The binder in this study covers a surface of β-strands and adjoining loops on a bacterial HTH LytTR-type domain-containing protein. It is a nanobody, numbered sequentially here, and all mutations are made in it. Structures and outcomes alike are computed, not measured: each change in binding reflects how a prediction rates that variant's interface.

Target sequence: MARLLAPASTAPAAPPLRWIRASSGELTHQVPVDQVLYFQADDKYTVVRTAQAEHLIRTPILELAAQLDPQQFQQVHRSTLVNLAALAGTRRDEASRLWLRLHGVAQELPVSRAYVHLFRAM

Starting nanobody, the initial running best: EVQLQASGGGLVQAGGSLRLSCAASGRDASDRYMAWFRQAPGKEREFVTAIRRSGIPTSYTDSVKGRFTISRDNAKNTVYLEMNSLKPEDTAVYYCATADPLSTVNPPREGSYDYWGQGTQVTVSS

Modelled complex:
């Protein structure tokens, strides 16, 4: 007899992170997750960007994605998680690459082809 | 221990351009964040811009946005500041500095940058 029921997804893991603790040596920064505009992998580190500053942590993007609220943070590139509340709009460049514009920072974020469908015009 | 050598300053007329260089040497020089600061006569030293080890600029102070560009060449352990559309207000000694990536916030908070170059003078005449 074939199995007719799809398996339920596992129960949710621990509650999403509320804080990012960015510490090394003697310095510790406790960054509220709601203030983070994006996370972006950069060489050995992950950048934690707020409107005021950027911090560095060692936690990879994939591990952060598993610990953040998926309704608040969306992966848009293998290197990048964006806070959807910070999204101001999108832009295409001369090569038709999609770029995200954010409130509070001038840096635009590239969207890889796998995620472009998330930003189609309504 | 890191040594920094800034160069490329000089006298230039308003509207002109200069390119500053900062060569880093010493143990672990290639693993560090690098930044430019400047100090105008009679003023406190101010942050200008910084660059990630990957070559992505972190931020620019508002007065230089759109005119200055930071870049780096990790093979040479050298950071550059390309300064265009120079104004008399840009007259300052420009310093390069480094920090451990895990010990700094950009723009910096107190004490983040631990090695400093001697600076290079930029003078913009009207």
């Amino acid at each position: 007899m074939a199995r007719l029921l799809a398996p339920a997804s596992t129960a949710p893991a621990a509650p999403p992170l509320r804080w990012i603790r960015a510490s090394s040596g003697e310095l510790t920064h406790q960054v509220p997750v709601d203030q983070v505009l994006y996370f972006q992998a950069d060489d050995k580190y992950t950048v934690v960007r707020t409107a005021q500053a950027e911090h560095l942590i060692r936690t990879p993007i994939l591990e952060l994605a598993a610990q953040l609220d998926p309704q608040q943070f969306q992966q848009v590139h293998r290197s990048t998680l964006v806070n959807l509340a910070a999204l101001a709009g999108t832009r295409r460049d001369e090569a038709s690459r999609l770029w995200l514009r954010l409130h509070g920072v001038a840096q635009e974020l590239p969207v890889s082809r796998a995620y472009v469908h998330l930003f189609r015009a309504m | 221990e890191v040594q920094l050598q800034a160069s490329g300053g000089g006298l230039v007329q308003a509207g002109g351009s200069l390119r500053l260089s900062c060569a880093a040497s010493g143990r672990d020089a290639s693993d560090r964040y690098m930044a430019w600061f400047r100090q105008a006569p009679g003023k406190e030293r101010e942050f200008v811009t910084a660059i990630r080890r990957s070559g992505i600029p972190t931020s620019y102070t508002d007065s230089v946005k759109g005119r200055f560009t930071i870049s780096r060449d990790n093979a040479k352990n050298t950071v550059y500041l390309e300064m265009n559309s120079l104004k008399p207000e840009d007259t300052a000694v420009y310093y390069c500095a480094t920090a451990d990536p895990l010990s700094t916030v950009n723009p910096p908070r107190e004490g983040s940058y631990d090695y400093w170059g001697q600076g290079t003078q930029v003078t913009v005449s009207s």

What does I56L do in CDR2, where Ile56 only grazes target Gln107? The variant ranks worse than the start. It cannot be placed reliably on the target, so the cost of moving a methyl branch goes unexplained.

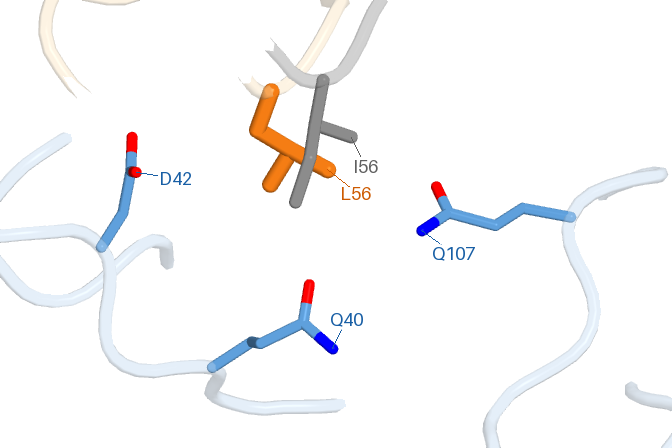
I56L near target Gln40, Asp42 and Gln107, with the old side chain gray, the new one orange and target residues blue. Throughout, dashed lines are the polar contacts of just the one model drawn; the description keeps to bonds found in a majority of the models.

CDR2's Ser54 hydrogen-bonds to target Asp42, so how does S54H fare? It is a poorer predicted binder, with an uncertain docking position. Histidine can donate a hydrogen bond, but its ring may not fit where a small hydroxyl does.

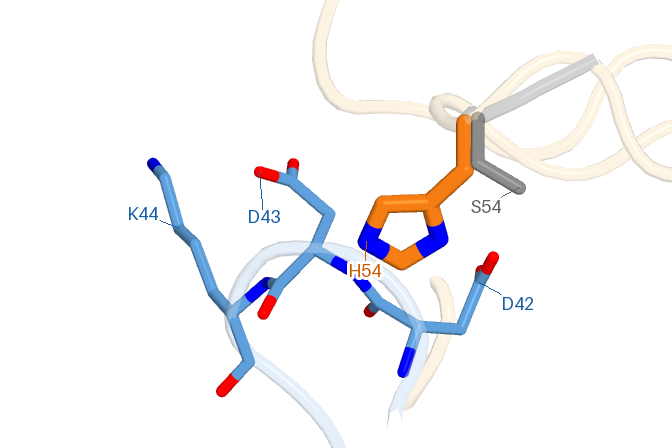
S54H, overlaid on the earlier pose, with target Asp42, Asp43 and Lys44.

In CDR3, Pro101 rests against target Tyr45. What follows from P101R? The variant ranks worse, and no dependable binding mode emerges. Proline restricts the backbone, so a flexible arginine may loosen the loop.

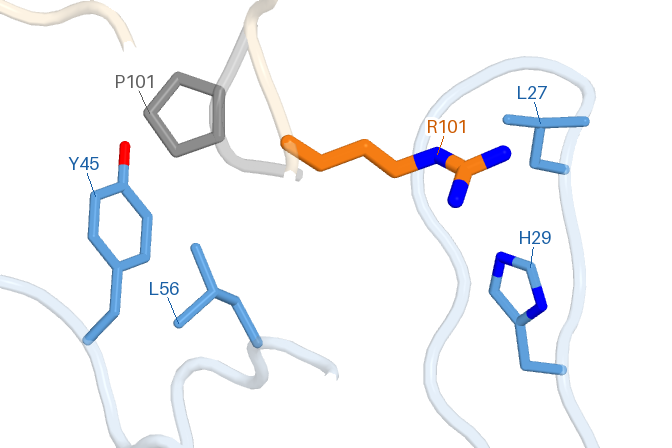
P101R, overlaid on the earlier pose, with target Leu27, His29, Tyr45 and Leu56.

How does P101F, offering an aromatic ring in place of proline's contact with target Tyr45, compare? This too is a poorer predicted binder than the start, again without a trustworthy placement. Proline's shape probably matters more than its nonpolar character.

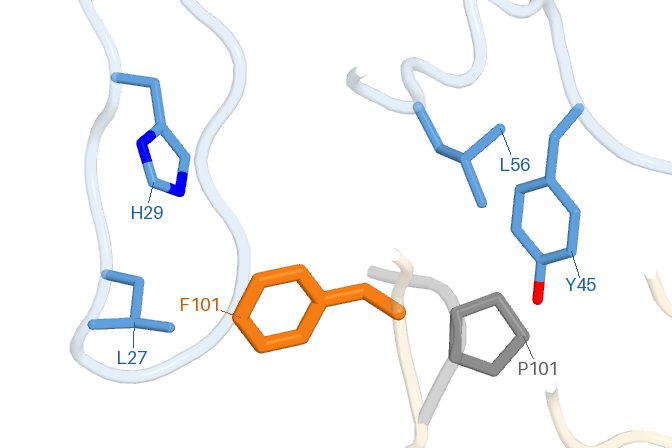
P101F, overlaid on the earlier pose, with target Leu27, His29, Tyr45 and Leu56.

CDR2's Thr58 touches target Glu54 and bonds through its backbone to target Arg49. What is the effect of T58S? It ranks better and becomes the running best. Serine keeps the backbone bond, and binder Thr104 gains a hydrogen bond to target His55, while binder Asp31, Tyr33 and Pro101 lose interactions with target Lys44, Glu54 and Tyr45, respectively. Removing the methyl may let the binder settle differently, though this mixed exchange does not clearly explain the gain.

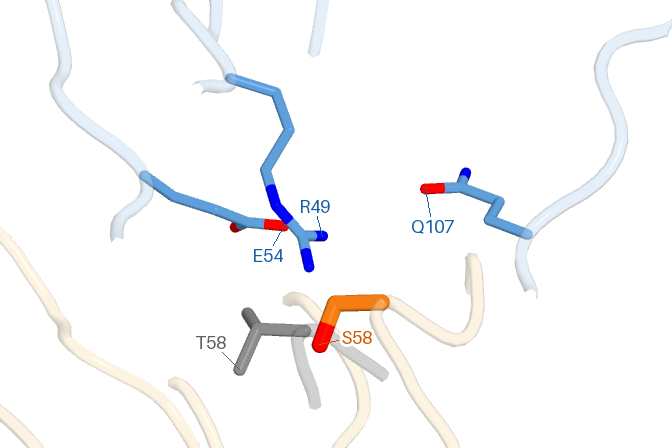
T58S with target Arg49, Glu54 and Gln107.

What happens with S54V/L102M, which replaces both the hydroxyl bonded to target Asp42 and a CDR3 leucine lying against target Tyr45? The variant ranks far worse, and its position on the target is unresolved. Valine cannot reproduce serine's side-chain bond, but the methionine may share the blame.

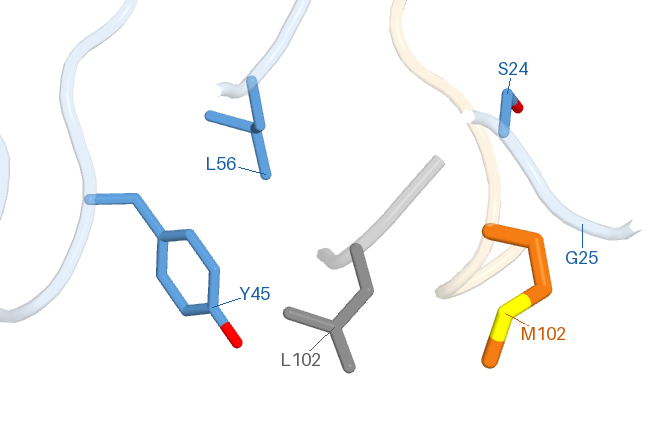
L102M, overlaid on the earlier pose, with target Ser24, Gly25, Tyr45 and Leu56.

Binder Ser58 makes its backbone bond to target Arg49, while CDR3's Pro107 skims target Gln52 and Ala53. Where does S58D/P107L stand? It is a much poorer predicted binder, with no reliable docking. Aspartate could be repelled by nearby target Glu54, although neither mutation is tested alone.

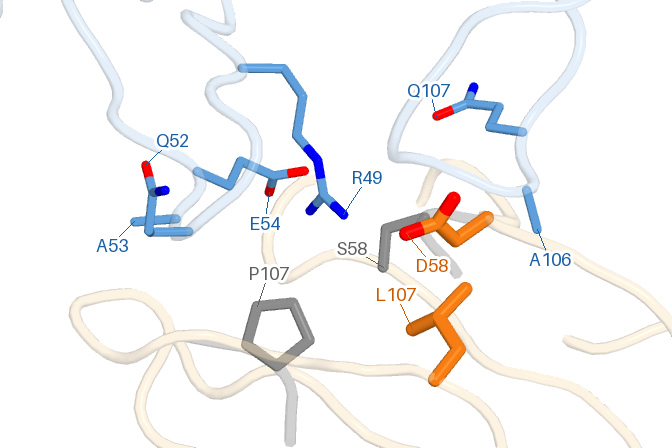
S58D/P107L with target Arg49, Gln52, Ala53 and Glu54.

What does P107Y make of that same light contact with target Gln52 and Ala53? The result is a better predicted binder and the new running best. Tyrosine lies along target Arg49, Ala51, Gln52 and Ala53, hydrogen-bonds to Arg49 and the Ala51 backbone, and pairs its own backbone with that of Gln52. A broad ring tipped with a hydroxyl seems well suited to this partly polar turn.

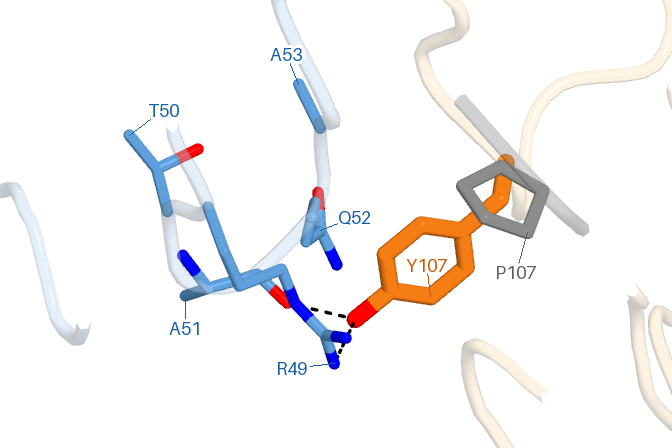
P107Y with target Arg49, Ala51, Gln52 and Ala53.

CDR2's Ser59 scarcely reaches target Arg49, so what changes with S59E? It ranks better and is carried forward. Glutamate forms a salt bridge with target Arg49, contacts target Val105 and Ala106, and hydrogen-bonds to the target backbone at Ala106 and Gln107. Its length and negative charge apparently let it engage both strand and loop.

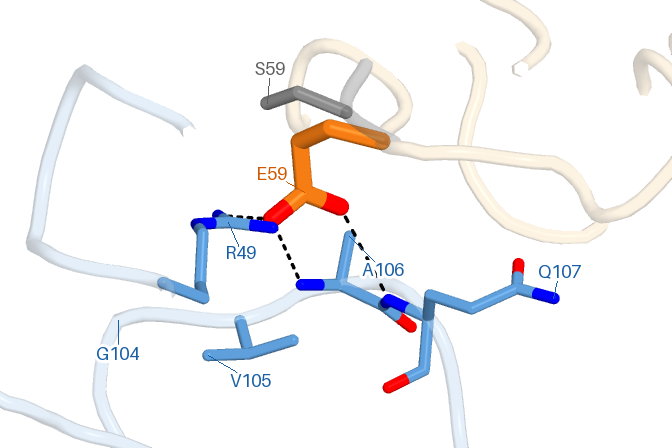
S59E with target Arg49, Val105, Ala106 and Gln107.

Binder Pro101 now just brushes target Leu56. How does P101D turn out? It ranks far worse. Aspartate finds no lasting partner, and although binder Ser103 gains contacts, binder Leu102 leaves target Tyr45 and binder Arg53 loses its salt bridge to target Asp43. With positive, aromatic and negative replacements all ranking worse, the proline's likely job is shaping CDR3.

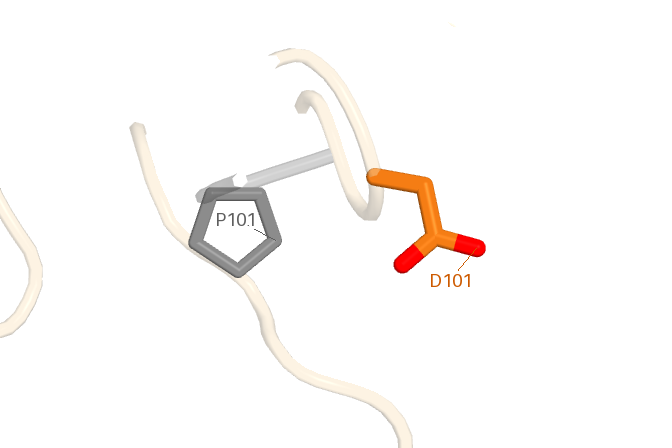
P101D, with the old binder overlaid on the new pose and no target residue close enough to draw.

Binder Glu59 links target Arg49 to the neighboring loop, and binder Val105 pairs backbone to backbone with target Glu54. What comes of E59S/V105I? The variant is a poorer predicted binder. Isoleucine preserves the pairing, but serine gives up the salt bridge and loop contacts. Undoing S59E is the likely cause, though isoleucine's own effect remains unknown.

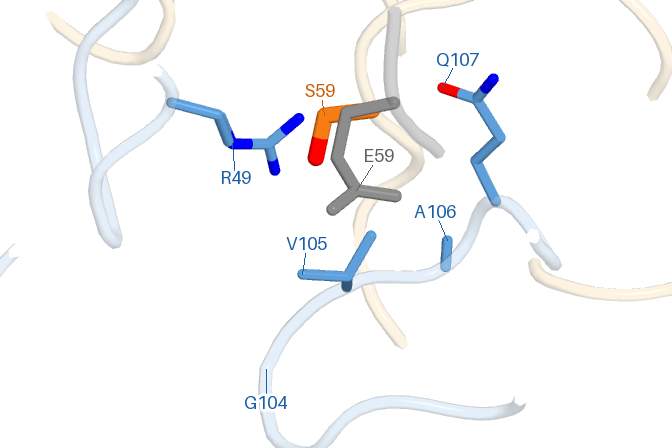
E59S with target Arg49, Val105, Ala106 and Gln107.

How does I56W/P108G compare, given that binder Ile56 lightly meets target Gln40 and Asp42 and CDR3's Pro108 leans on target Gln52? It ranks better, and both mutations join the running best. Tryptophan spreads across target Gln40, Gln107, Leu109 and Pro110, while glycine largely lets go of target Gln52. Binder Arg52 also gains a salt bridge to target Asp42. The large ring plausibly fills unused space, but glycine's flexibility may contribute too.

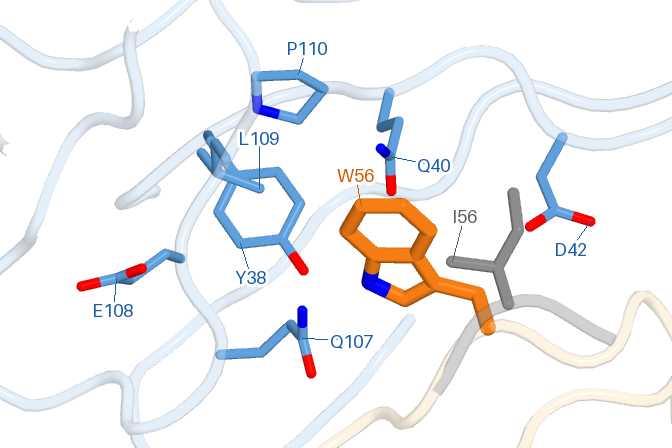
I56W with target Gln40, Gln107, Leu109 and Pro110.

W56F/T104Y alters that tryptophan patch along with CDR3's Thr104, which touches target His29 and hydrogen-bonds to target Ser24 and His55. What is the result? The variant ranks worse. Phenylalanine no longer reaches target Pro110, and tyrosine adds contact with target Ala53 but drops the hydrogen bond to His55. Either loss could be responsible.

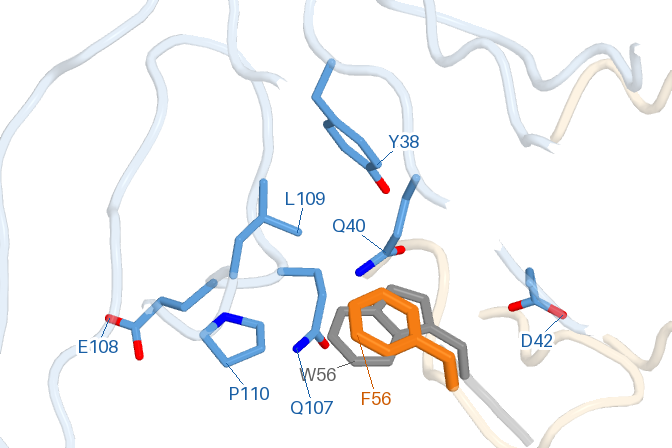
W56F with target Gln40, Gln107, Leu109 and Pro110.

CDR2's Pro57 sits against target Gln107, and binder Thr104 bonds to target Ser24 through its backbone as well as to His55. What does P57N/T104P bring? It is a much poorer predicted binder. Asparagine adds hydrogen bonds to target Gln40 and Gln107, but the new proline, lacking a hydroxyl and a backbone NH, makes neither of threonine's bonds. Binder Trp56 also loses target Gln107 and Leu109. Moving prolines may reshape both loops, and the two effects cannot be separated.

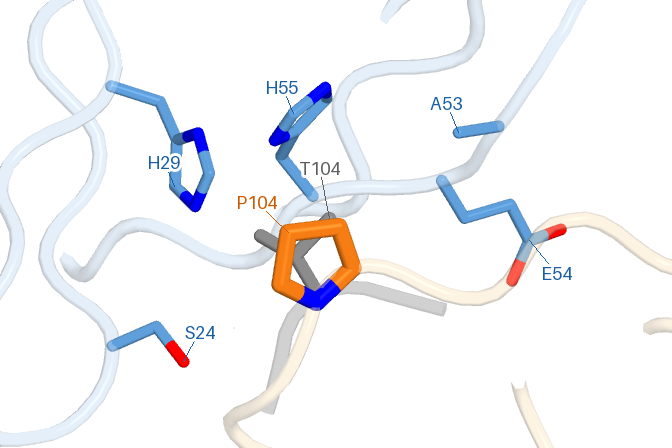
T104P with target Ser24, His29 and His55.

What does W56Y do where tryptophan spans target Gln40, Gln107, Leu109 and Pro110? It ranks worse. Tyrosine hydrogen-bonds to target Gln40 but loses the rest of the patch, and binder Arg52 loses its salt bridge to target Asp42. This single mutation suggests that coverage by the larger ring is worth more here than an added polar bond.

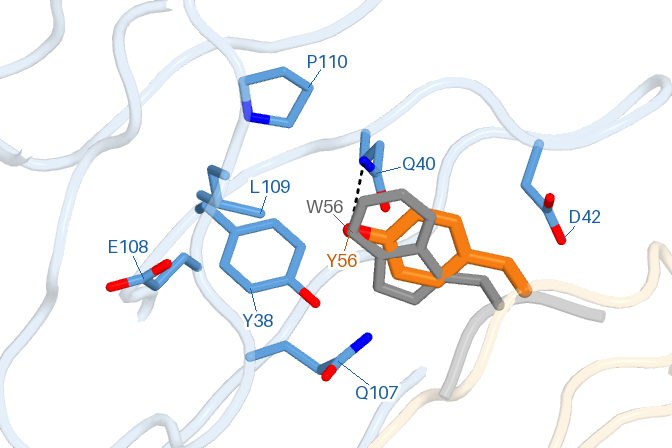
W56Y with target Gln40, Gln107, Leu109 and Pro110.

Binder Tyr107 lies along target Arg49, Gln52 and Ala53, with hydrogen bonds to Arg49 and the turn's backbone. How does Y107K fare? It ranks far worse. Lysine retains the backbone pairing with target Gln52 but loses tyrosine's other hydrogen bonds and brings a positive charge close to target Arg49. The CDR2 salt bridges to target Asp42 and Asp43 also disappear. Repulsion and the missing ring probably both count.

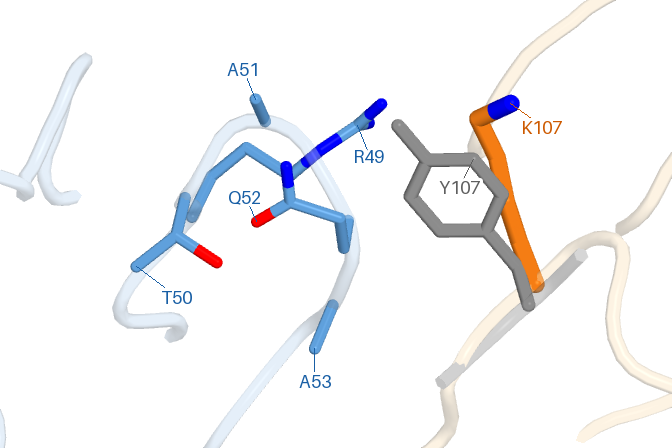
Y107K with target Arg49, Ala51, Gln52 and Ala53.

The best design overall carries I56W/T58S/S59E/P107Y/P108G. It is a far better predicted binder than the start, and its interface is modelled with confidence.

Final sequence: EVQLQASGGGLVQAGGSLRLSCAASGRDASDRYMAWFRQAPGKEREFVTAIRRSGWPSEYTDSVKGRFTISRDNAKNTVYLEMNSLKPEDTAVYYCATADPLSTVNYGREGSYDYWGQGTQVTVSS

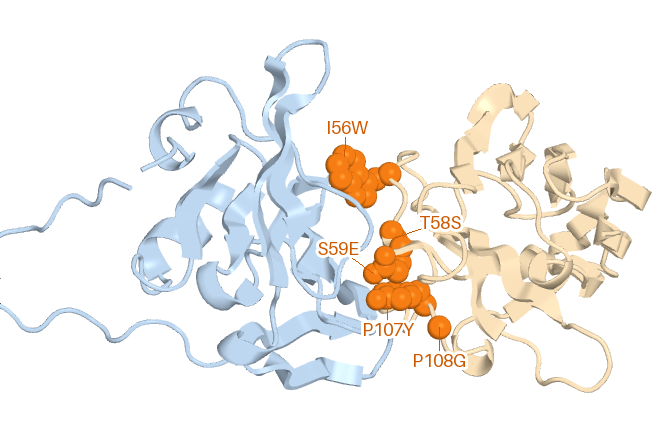
The final complex, with the target pale blue, the binder pale orange and side chains that differ from the start as orange spheres.

For this target, the predictions favor a CDR2 that matches the local charges. Binder Arg52 and Arg53, never varied here, pair with target Asp42, Asp43 and Glu54, while binder Glu59 meets target Arg49. Small hydroxyl-bearing serines suit binder positions 54 and 58, and tryptophan at 56 covers the patch from target Gln40 to Leu109 and Pro110.

In CDR3, the predictions favor proline at 101, probably for loop shape, and tyrosine at 107 for the turn beside target Arg49. Binder Leu102 against target Tyr45, Thr104 bonded to target His55, and the Val105 backbone paired with target Glu54 complete the interface, though these positions are varied only alongside others. The predictions argue against replacing binder Pro101 or Ser54, shrinking the ring at 56, giving up the negative charge at 59, or putting a positive charge at 107 next to target Arg49.